Interviewer: The target is a cupin domain protein from Neisseriaceae: MKNIKIQLFAILISLSAAAAPAAETAQGTGKVFEGENYTVIRETLPKGKEIPRHNHPGHTLLVTQTKGRSVFLFDGGKRQELRPGSVLKADGSEYVAIKITADSEFVIVLVKDGAR

The starting antibody Fv, with heavy (H:) and light (L:) chains each numbered sequentially, is: VH: QVQLVESGGGVVRPGRSLRLSCAASGFTFSSYDMNWVRQAPGKGLEWVAYIRSNRSKKYYRDSVKGRFTISRDDSKNTLYLQMNSLRTEDTAVYYCARLSPMPHPFGINVESIGVWGLGTTVTVSS VL: DIVMTQSPLSLSVTPGEPASISCRSSQSVQLLKDYSDLDWYLQKPGHSPQLLIYLASHRASGVPDRFSGSGSGTEYTLKISRVEAEDVGVYYCMQTFQPRYTFGQGTKLEIK

Structure prediction before any mutation:
Amino acid sequence: MKNIKIQLFAILISLSAAAAPAAETAQGTGKVFEGENYTVIRETLPKGKEIPRHNHPGHTLLVTQTKGRSVFLFDGGKRQELRPGSVLKADGSEYVAIKITADSEFVIVLVKDGAR
Amino acid sequence: QVQLVESGGGVVRPGRSLRLSCAASGFTFSSYDMNWVRQAPGKGLEWVAYIRSNRSKKYYRDSVKGRFTISRDDSKNTLYLQMNSLRTEDTAVYYCARLSPMPHPFGINVESIGVWGLGTTVTVSS
Amino acid sequence: DIVMTQSPLSLSVTPGEPASISCRSSQSVQLLKDYSDLDWYLQKPGHSPQLLIYLASHRASGVPDRFSGSGSGTEYTLKISRVEAEDVGVYYCMQTFQPRYTFGQGTKLEIK
């Protein structure tokens, strides 16, 4: 435990080659984070907007409704209504359509299957 | 380019089995849902079976359920239809069909049958 | 299963004249106000089928704009504004609303 002052200068030089931030935030729309196994999207959609039938092959779909109201429609007209605080989990291979029934905001996370 | 080529059709007696193959080329086969569609002589199109790209779901028309098995081998880019207990009403041209992404204004893709094979003929007769 | 019924089953048209084909479903194939899960296919003589229209009204790539689709709920229409010789074949509607997918029985288009 000698030369603490010299070790502090070496540590300070090492710390200037800084690691990535411990946490990140985003406020914008679109693809806000993208990792090896996931994509995070923030989306804003006005009342009356419709997204026709589609899927996300190879992913698990997670949706958090943060504002407004929407209806998620699956094969055969099966329905899930989302409100602020709702969390939807779906197999991305399932087909989905979306009806925006009030000005809405979402956080959407696509997680790659086989990330286990 | 993108191509689907069916094989394995033939003439067989009722109660026998056949295995159809569909060789896919020009695209990433493992990314696409696949179908079999058939057409009896002088008749219309009839959907037969569907398999999800990840094989998690298979659907069959009622008249073939329990007799036909759809499968895929992604390492060989090949779709299969195992047809057991064949009946005269199974006589048809069988098409391999790919669900294809169709563009839509919101940057999403809607899927419809965009690629069809040439067909292979199955005849079931006494 | 959803039954798809086409009318007419046969149609004979003078070149340059319009044509109209109806498709009725036994239950609604419309998930959304502006979108229905309804496709139209053409099978030309001696050929495999080809996609013409998806979502009831959207033309597939390379399909001429003389083809148009419309409809909602249980009733859908394919129109050809000016029939050409190359349009000869059998037209099918198909629902993608739910598995098991189903075709209409087909409408044969011929030139007078």

Designer: Every structure and outcome here comes from computation, and none from measurement.

Interviewer: How would you tag the L:Asp37 to Gly design against the start: better, worse or tie?

Designer: The start has no reliably modelled binding position, so this aspartate's contacts are unknown. The prediction is worse. The glycine design has no reliable position either, so contacts can't explain the drop.

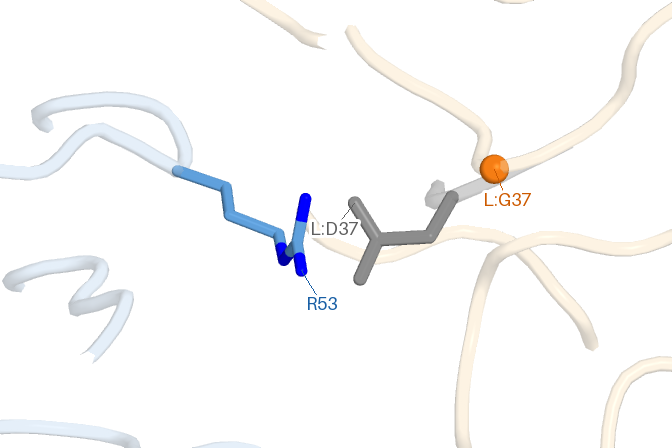
L:Asp37 to Gly is shown near target Arg53, with the old residue gray, the new one orange and the target blue. Each close-up shows one of several predicted models, with close polar atoms joined by dashes; the text follows the consensus of the predictions, so the two can differ.

Interviewer: Does L:Gln98 to His, in CDR-L3, give the target a stronger partner?

Designer: No, a weaker one is predicted. The antibody's placement is uncertain with either residue, and the start remains the incumbent.

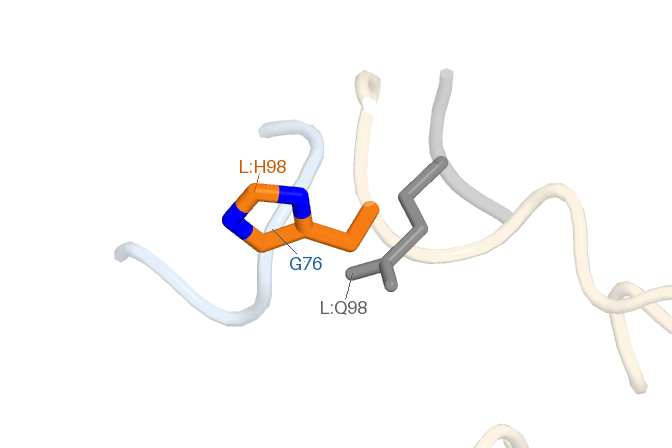
L:Gln98 to His is shown with target Gly76.

Interviewer: Would you keep or drop H:Tyr50 to Phe, in CDR-H2?

Designer: Drop it; predicted binding suffers. The swap removes a hydroxyl, but without a dependable complex I can't say what that group does.

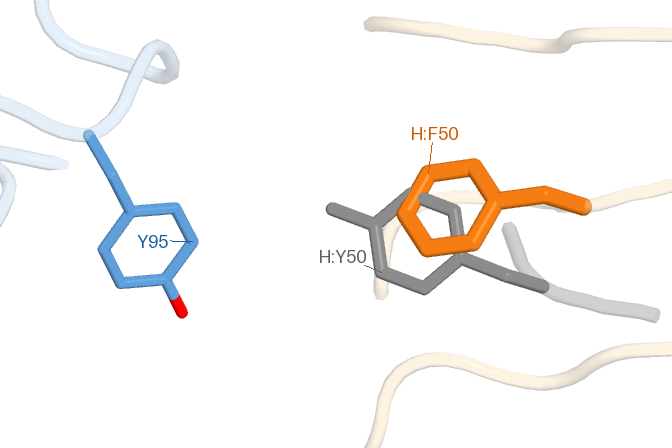
H:Tyr50 to Phe is shown with target Tyr95.

Interviewer: Before I order H:Arg52 to Tyr, in the same loop, does it hurt binding?

Designer: Yes, binding is expected to suffer. A positive charge goes, though the placement is still too uncertain to supply a reason.

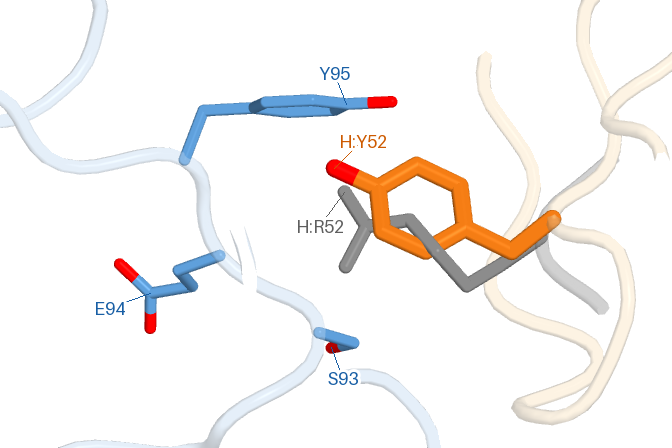
H:Arg52 to Tyr is shown with target Ser93, Glu94 and Tyr95.

Interviewer: Imagine changing only L:Thr96 to Asp, in CDR-L3. How would affinity compare?

Designer: Predicted affinity is lower than the incumbent's. Again there are no trustworthy contacts to interpret, and the start stays.

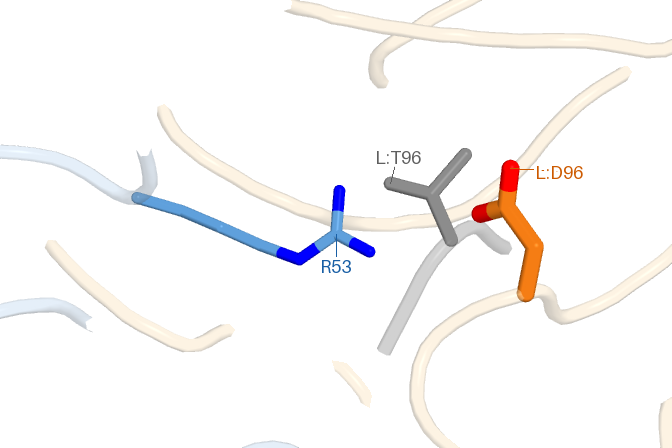
L:Thr96 to Asp is shown with target Arg53.

Interviewer: Classify H:Glu111 to Val, in CDR-H3: enhancing, neutral or detrimental?

Designer: Strongly enhancing, by prediction. The complex is now well defined, with the valine resting against target Tyr95. A compact nonpolar group probably suits that ring better than a carboxylate, which is costly to take out of water. This design becomes the incumbent.

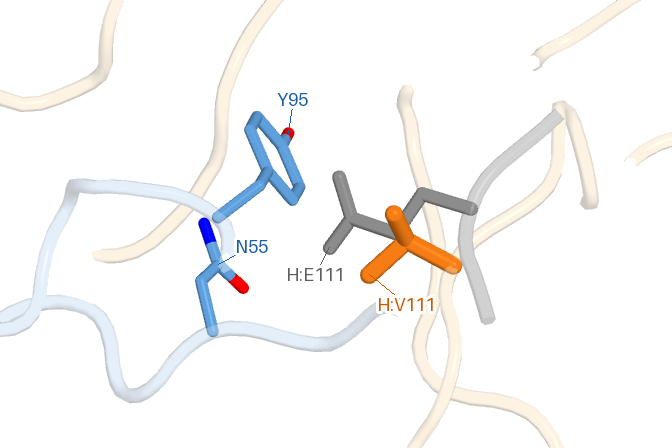
H:Glu111 to Val is shown with target Asn55 and Tyr95.

Interviewer: Is L:Tyr35 to Lys better, worse or a tie?

Designer: This CDR-L1 tyrosine lies against target Glu50 and Pro52. The swap is predicted to be far worse. Lysine keeps the proline contact but loses the glutamate, despite their opposite charges. That suggests the broad ring matters more here than a complementary charge.

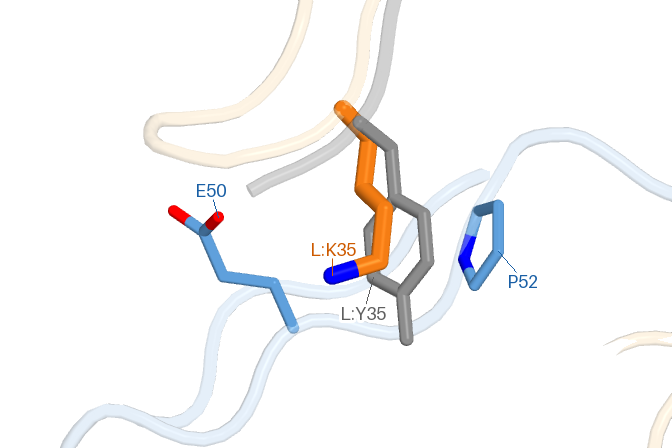
L:Tyr35 to Lys is shown with target Glu50 and Pro52.

Interviewer: Could you check whether H:Ile108 to Tyr makes a stronger partner than the incumbent?

Designer: The isoleucine, in CDR-H3, touches target Ile51, Pro52 and His54. The prediction is a roughly equivalent partner. Tyrosine retains only target Ile51, and H:Phe106 loses its own contact with that residue. Perhaps the larger ring makes up the difference, but the contacts don't show how. Isoleucine stays.

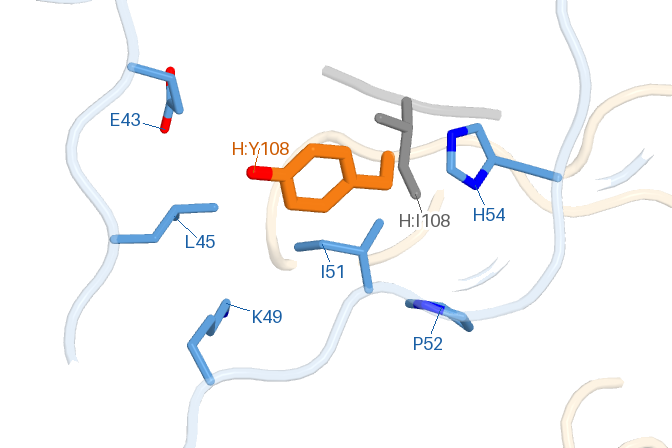
H:Ile108 to Tyr is shown with target residues including Ile51, Pro52 and His54.

Interviewer: Keep or drop H:Phe106 to Tyr, also in CDR-H3?

Designer: The phenylalanine sits against target Leu45, Lys49 and Ile51. Either way; predicted binding hardly shifts. Tyrosine preserves those contacts and reaches target Glu43, while L:Lys33 gains contact with target Glu50 and a hydrogen bond to the backbone of target Gly48. The additions bring no apparent benefit, so the incumbent stands.

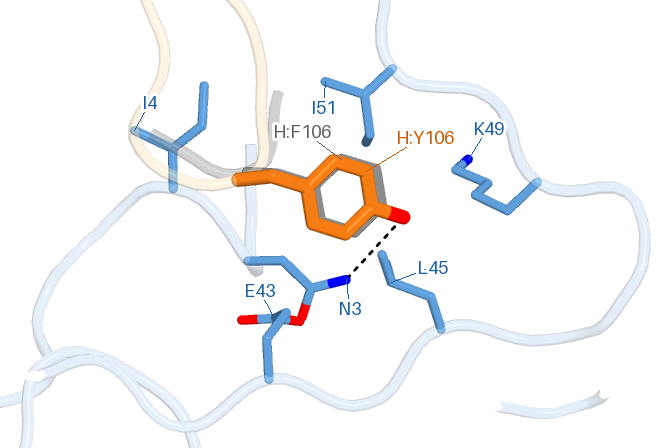
H:Phe106 to Tyr is shown with target residues including Glu43, Leu45, Lys49 and Ile51.

Interviewer: Before L:Tyr35 to Met goes on the order sheet, does it hurt?

Designer: The tyrosine spans target Glu50 and Pro52. Yes, modelled binding suffers badly. Methionine holds only the proline. L:Asp34 also loses its backbone hydrogen bond to target Glu50, although those two negative charges no longer sit close. Since lysine fares poorly too, a flexible chain, charged or not, seems unable to replace the ring.

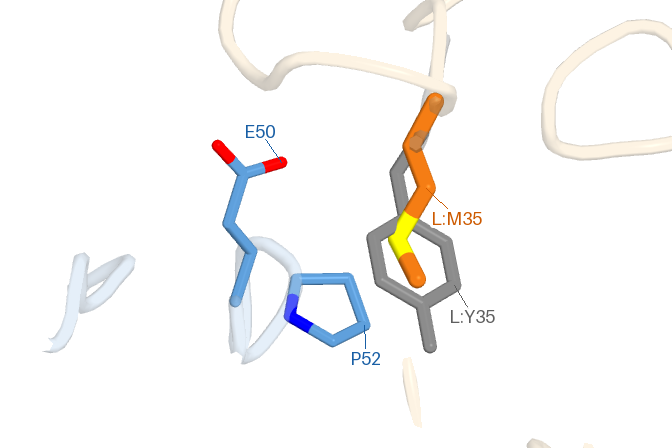
L:Tyr35 to Met is shown with target Glu50 and Pro52.

Interviewer: Picture the incumbent with just L:Asp37 to Glu. How does affinity compare?

Designer: This CDR-L1 aspartate only grazes target Arg53. Predicted affinity is higher with the swap. Glutamate settles against the arginine, as does L:Leu31, and L:Lys33 gains contact with target Glu50, though the L:Thr96 backbone loses its hydrogen bond to the arginine. The extra reach probably helps, even with no salt bridge modelled. Glutamate is carried forward.

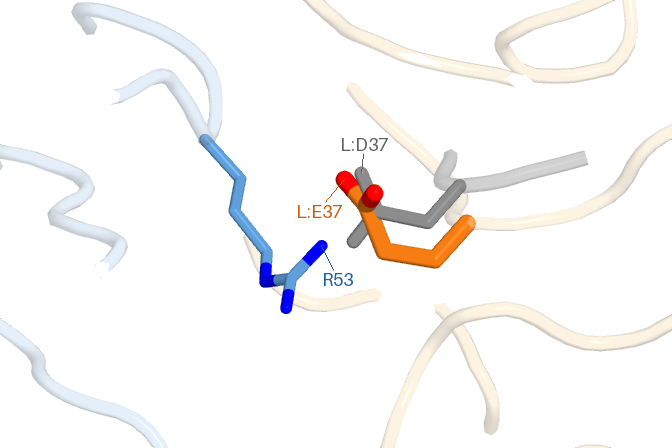
L:Asp37 to Glu is shown with target Arg53.

Interviewer: Is H:Ser53 to Tyr enhancing, neutral or detrimental?

Designer: The serine, in CDR-H2, scarcely reaches target Pro57 and Ser93. The computed effect is enhancing. Tyrosine presses against both and hydrogen-bonds to the backbone of target Gly58. H:Arg52 gains a hydrogen bond to the backbone of target Ser93, and H:Asn109 forms hydrogen bonds with target Asn55, including between their backbones.

In exchange, H:Asn54 loses its hydrogen bond to target Asp91, and H:Val110 leaves target Pro52. The ring likely fills space between two target loops while its hydroxyl anchors it. This is the new incumbent.

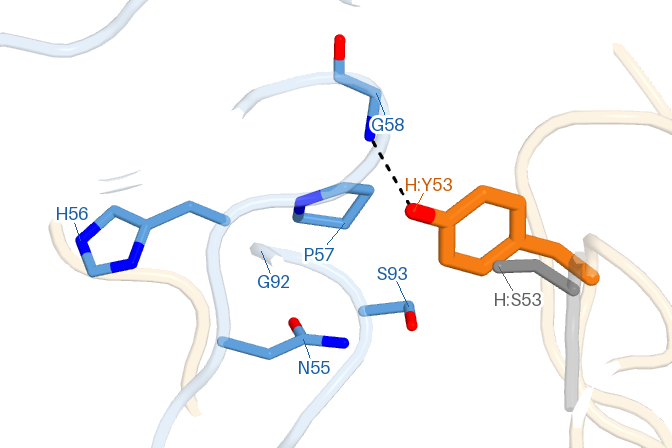
H:Ser53 to Tyr is shown with target residues including Pro57, Gly58 and Ser93.

Interviewer: Which tag fits H:Ile108 to Gln: better, worse or tie?

Designer: The isoleucine now touches target Pro52 and His54. Worse, as modelled. Glutamine finds no lasting contact, H:Arg52 stops packing against target Glu94, and H:Asn109 loses its backbone pairing with target Asn55. H:Phe106 does gain target Leu45, and L:Thr96 regains its bond to target Arg53. Given the earlier tie with tyrosine, this position seems to need nonpolar surface more than one exact shape.

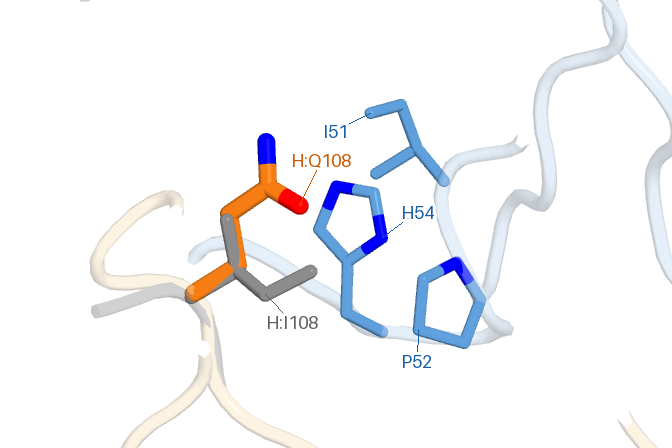
H:Ile108 to Gln is shown with target Ile51, Pro52 and His54.

Interviewer: Does H:Val111 to Phe give the target a stronger partner?

Designer: The valine rests on target Tyr95. No, a weaker partner is predicted. Phenylalanine merely brushes target Asn55 and Tyr95, and H:Asn109 loses its hydrogen bonds to target Asn55 and its contact with target Pro57. The ring is probably too bulky for the loop to sit as before. Taken with the original glutamate, that points to a side chain both small and nonpolar.

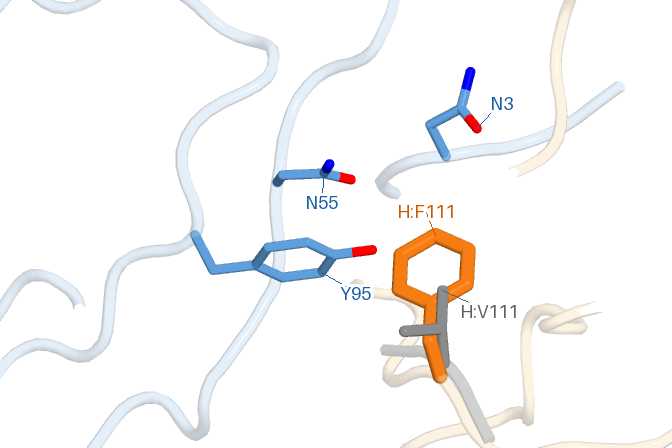
H:Val111 to Phe is shown with target Asn3, Asn55 and Tyr95.

Interviewer: Would you keep or drop L:Glu37 to Asp, with H:Tyr53 now present?

Designer: The glutamate lies against target Arg53. Drop the swap; predicted binding suffers. Aspartate hardly reaches the arginine, and L:Leu31 trades it for target Leu73. L:Leu32 gains target Pro52, but H:Asn109 loses a hydrogen bond to target Asn55 and its contact with target Pro57. With charge unchanged, length again looks like the reason.

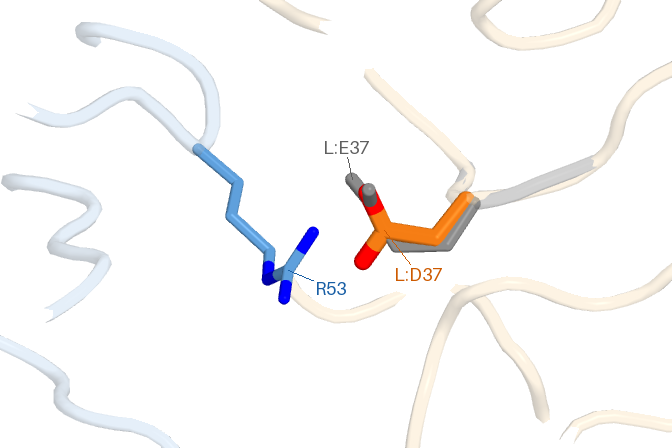
L:Glu37 to Asp is shown with target Arg53.

Interviewer: Which design comes out best overall?

Designer: The one combining H:Glu111 to Val, L:Asp37 to Glu and H:Ser53 to Tyr. It has a confidently modelled interface and is predicted to be far better than the start. Its sequence is: VH: QVQLVESGGGVVRPGRSLRLSCAASGFTFSSYDMNWVRQAPGKGLEWVAYIRYNRSKKYYRDSVKGRFTISRDDSKNTLYLQMNSLRTEDTAVYYCARLSPMPHPFGINVVSIGVWGLGTTVTVSS VL: DIVMTQSPLSLSVTPGEPASISCRSSQSVQLLKDYSELDWYLQKPGHSPQLLIYLASHRASGVPDRFSGSGSGTEYTLKISRVEAEDVGVYYCMQTFQPRYTFGQGTKLEIK

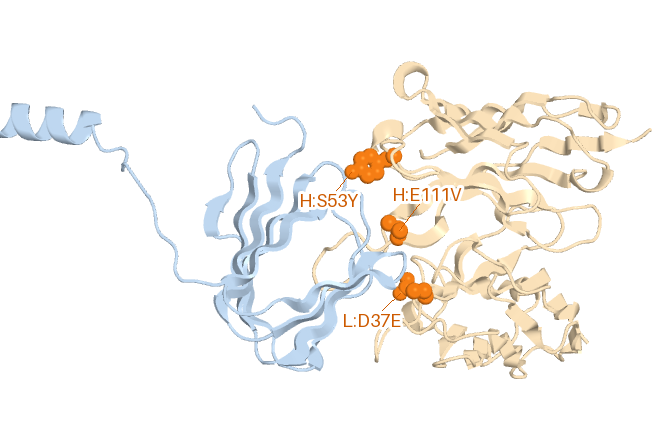
The whole final complex shows the target pale blue, the binder pale orange and the side chains that differ from the start as orange spheres.

Interviewer: What does this target want from a binder?

Designer: The predictions favor a small nonpolar residue, H:Val111, against target Tyr95, and an aromatic one, L:Tyr35, across target Glu50 and Pro52. Those positions show the largest effects. They also favor reach: L:Glu37 extends to target Arg53, and H:Tyr53 spans target Pro57 and Ser93 while bonding to the target's backbone. H:Ile108 and H:Phe106 supply nonpolar surface along target Lys49 through His54, and each tolerates tyrosine.

In the model, H:Arg52 and H:Lys57 add salt bridges to target Glu94, and H:Asn109 hydrogen-bonds to target Asn55, though no swap isolates what those bonds contribute.

The predictions disfavor glutamate or a bulky ring in place of H:Val111, flexible chains in place of L:Tyr35, a polar amide in place of H:Ile108, and shortening L:Glu37.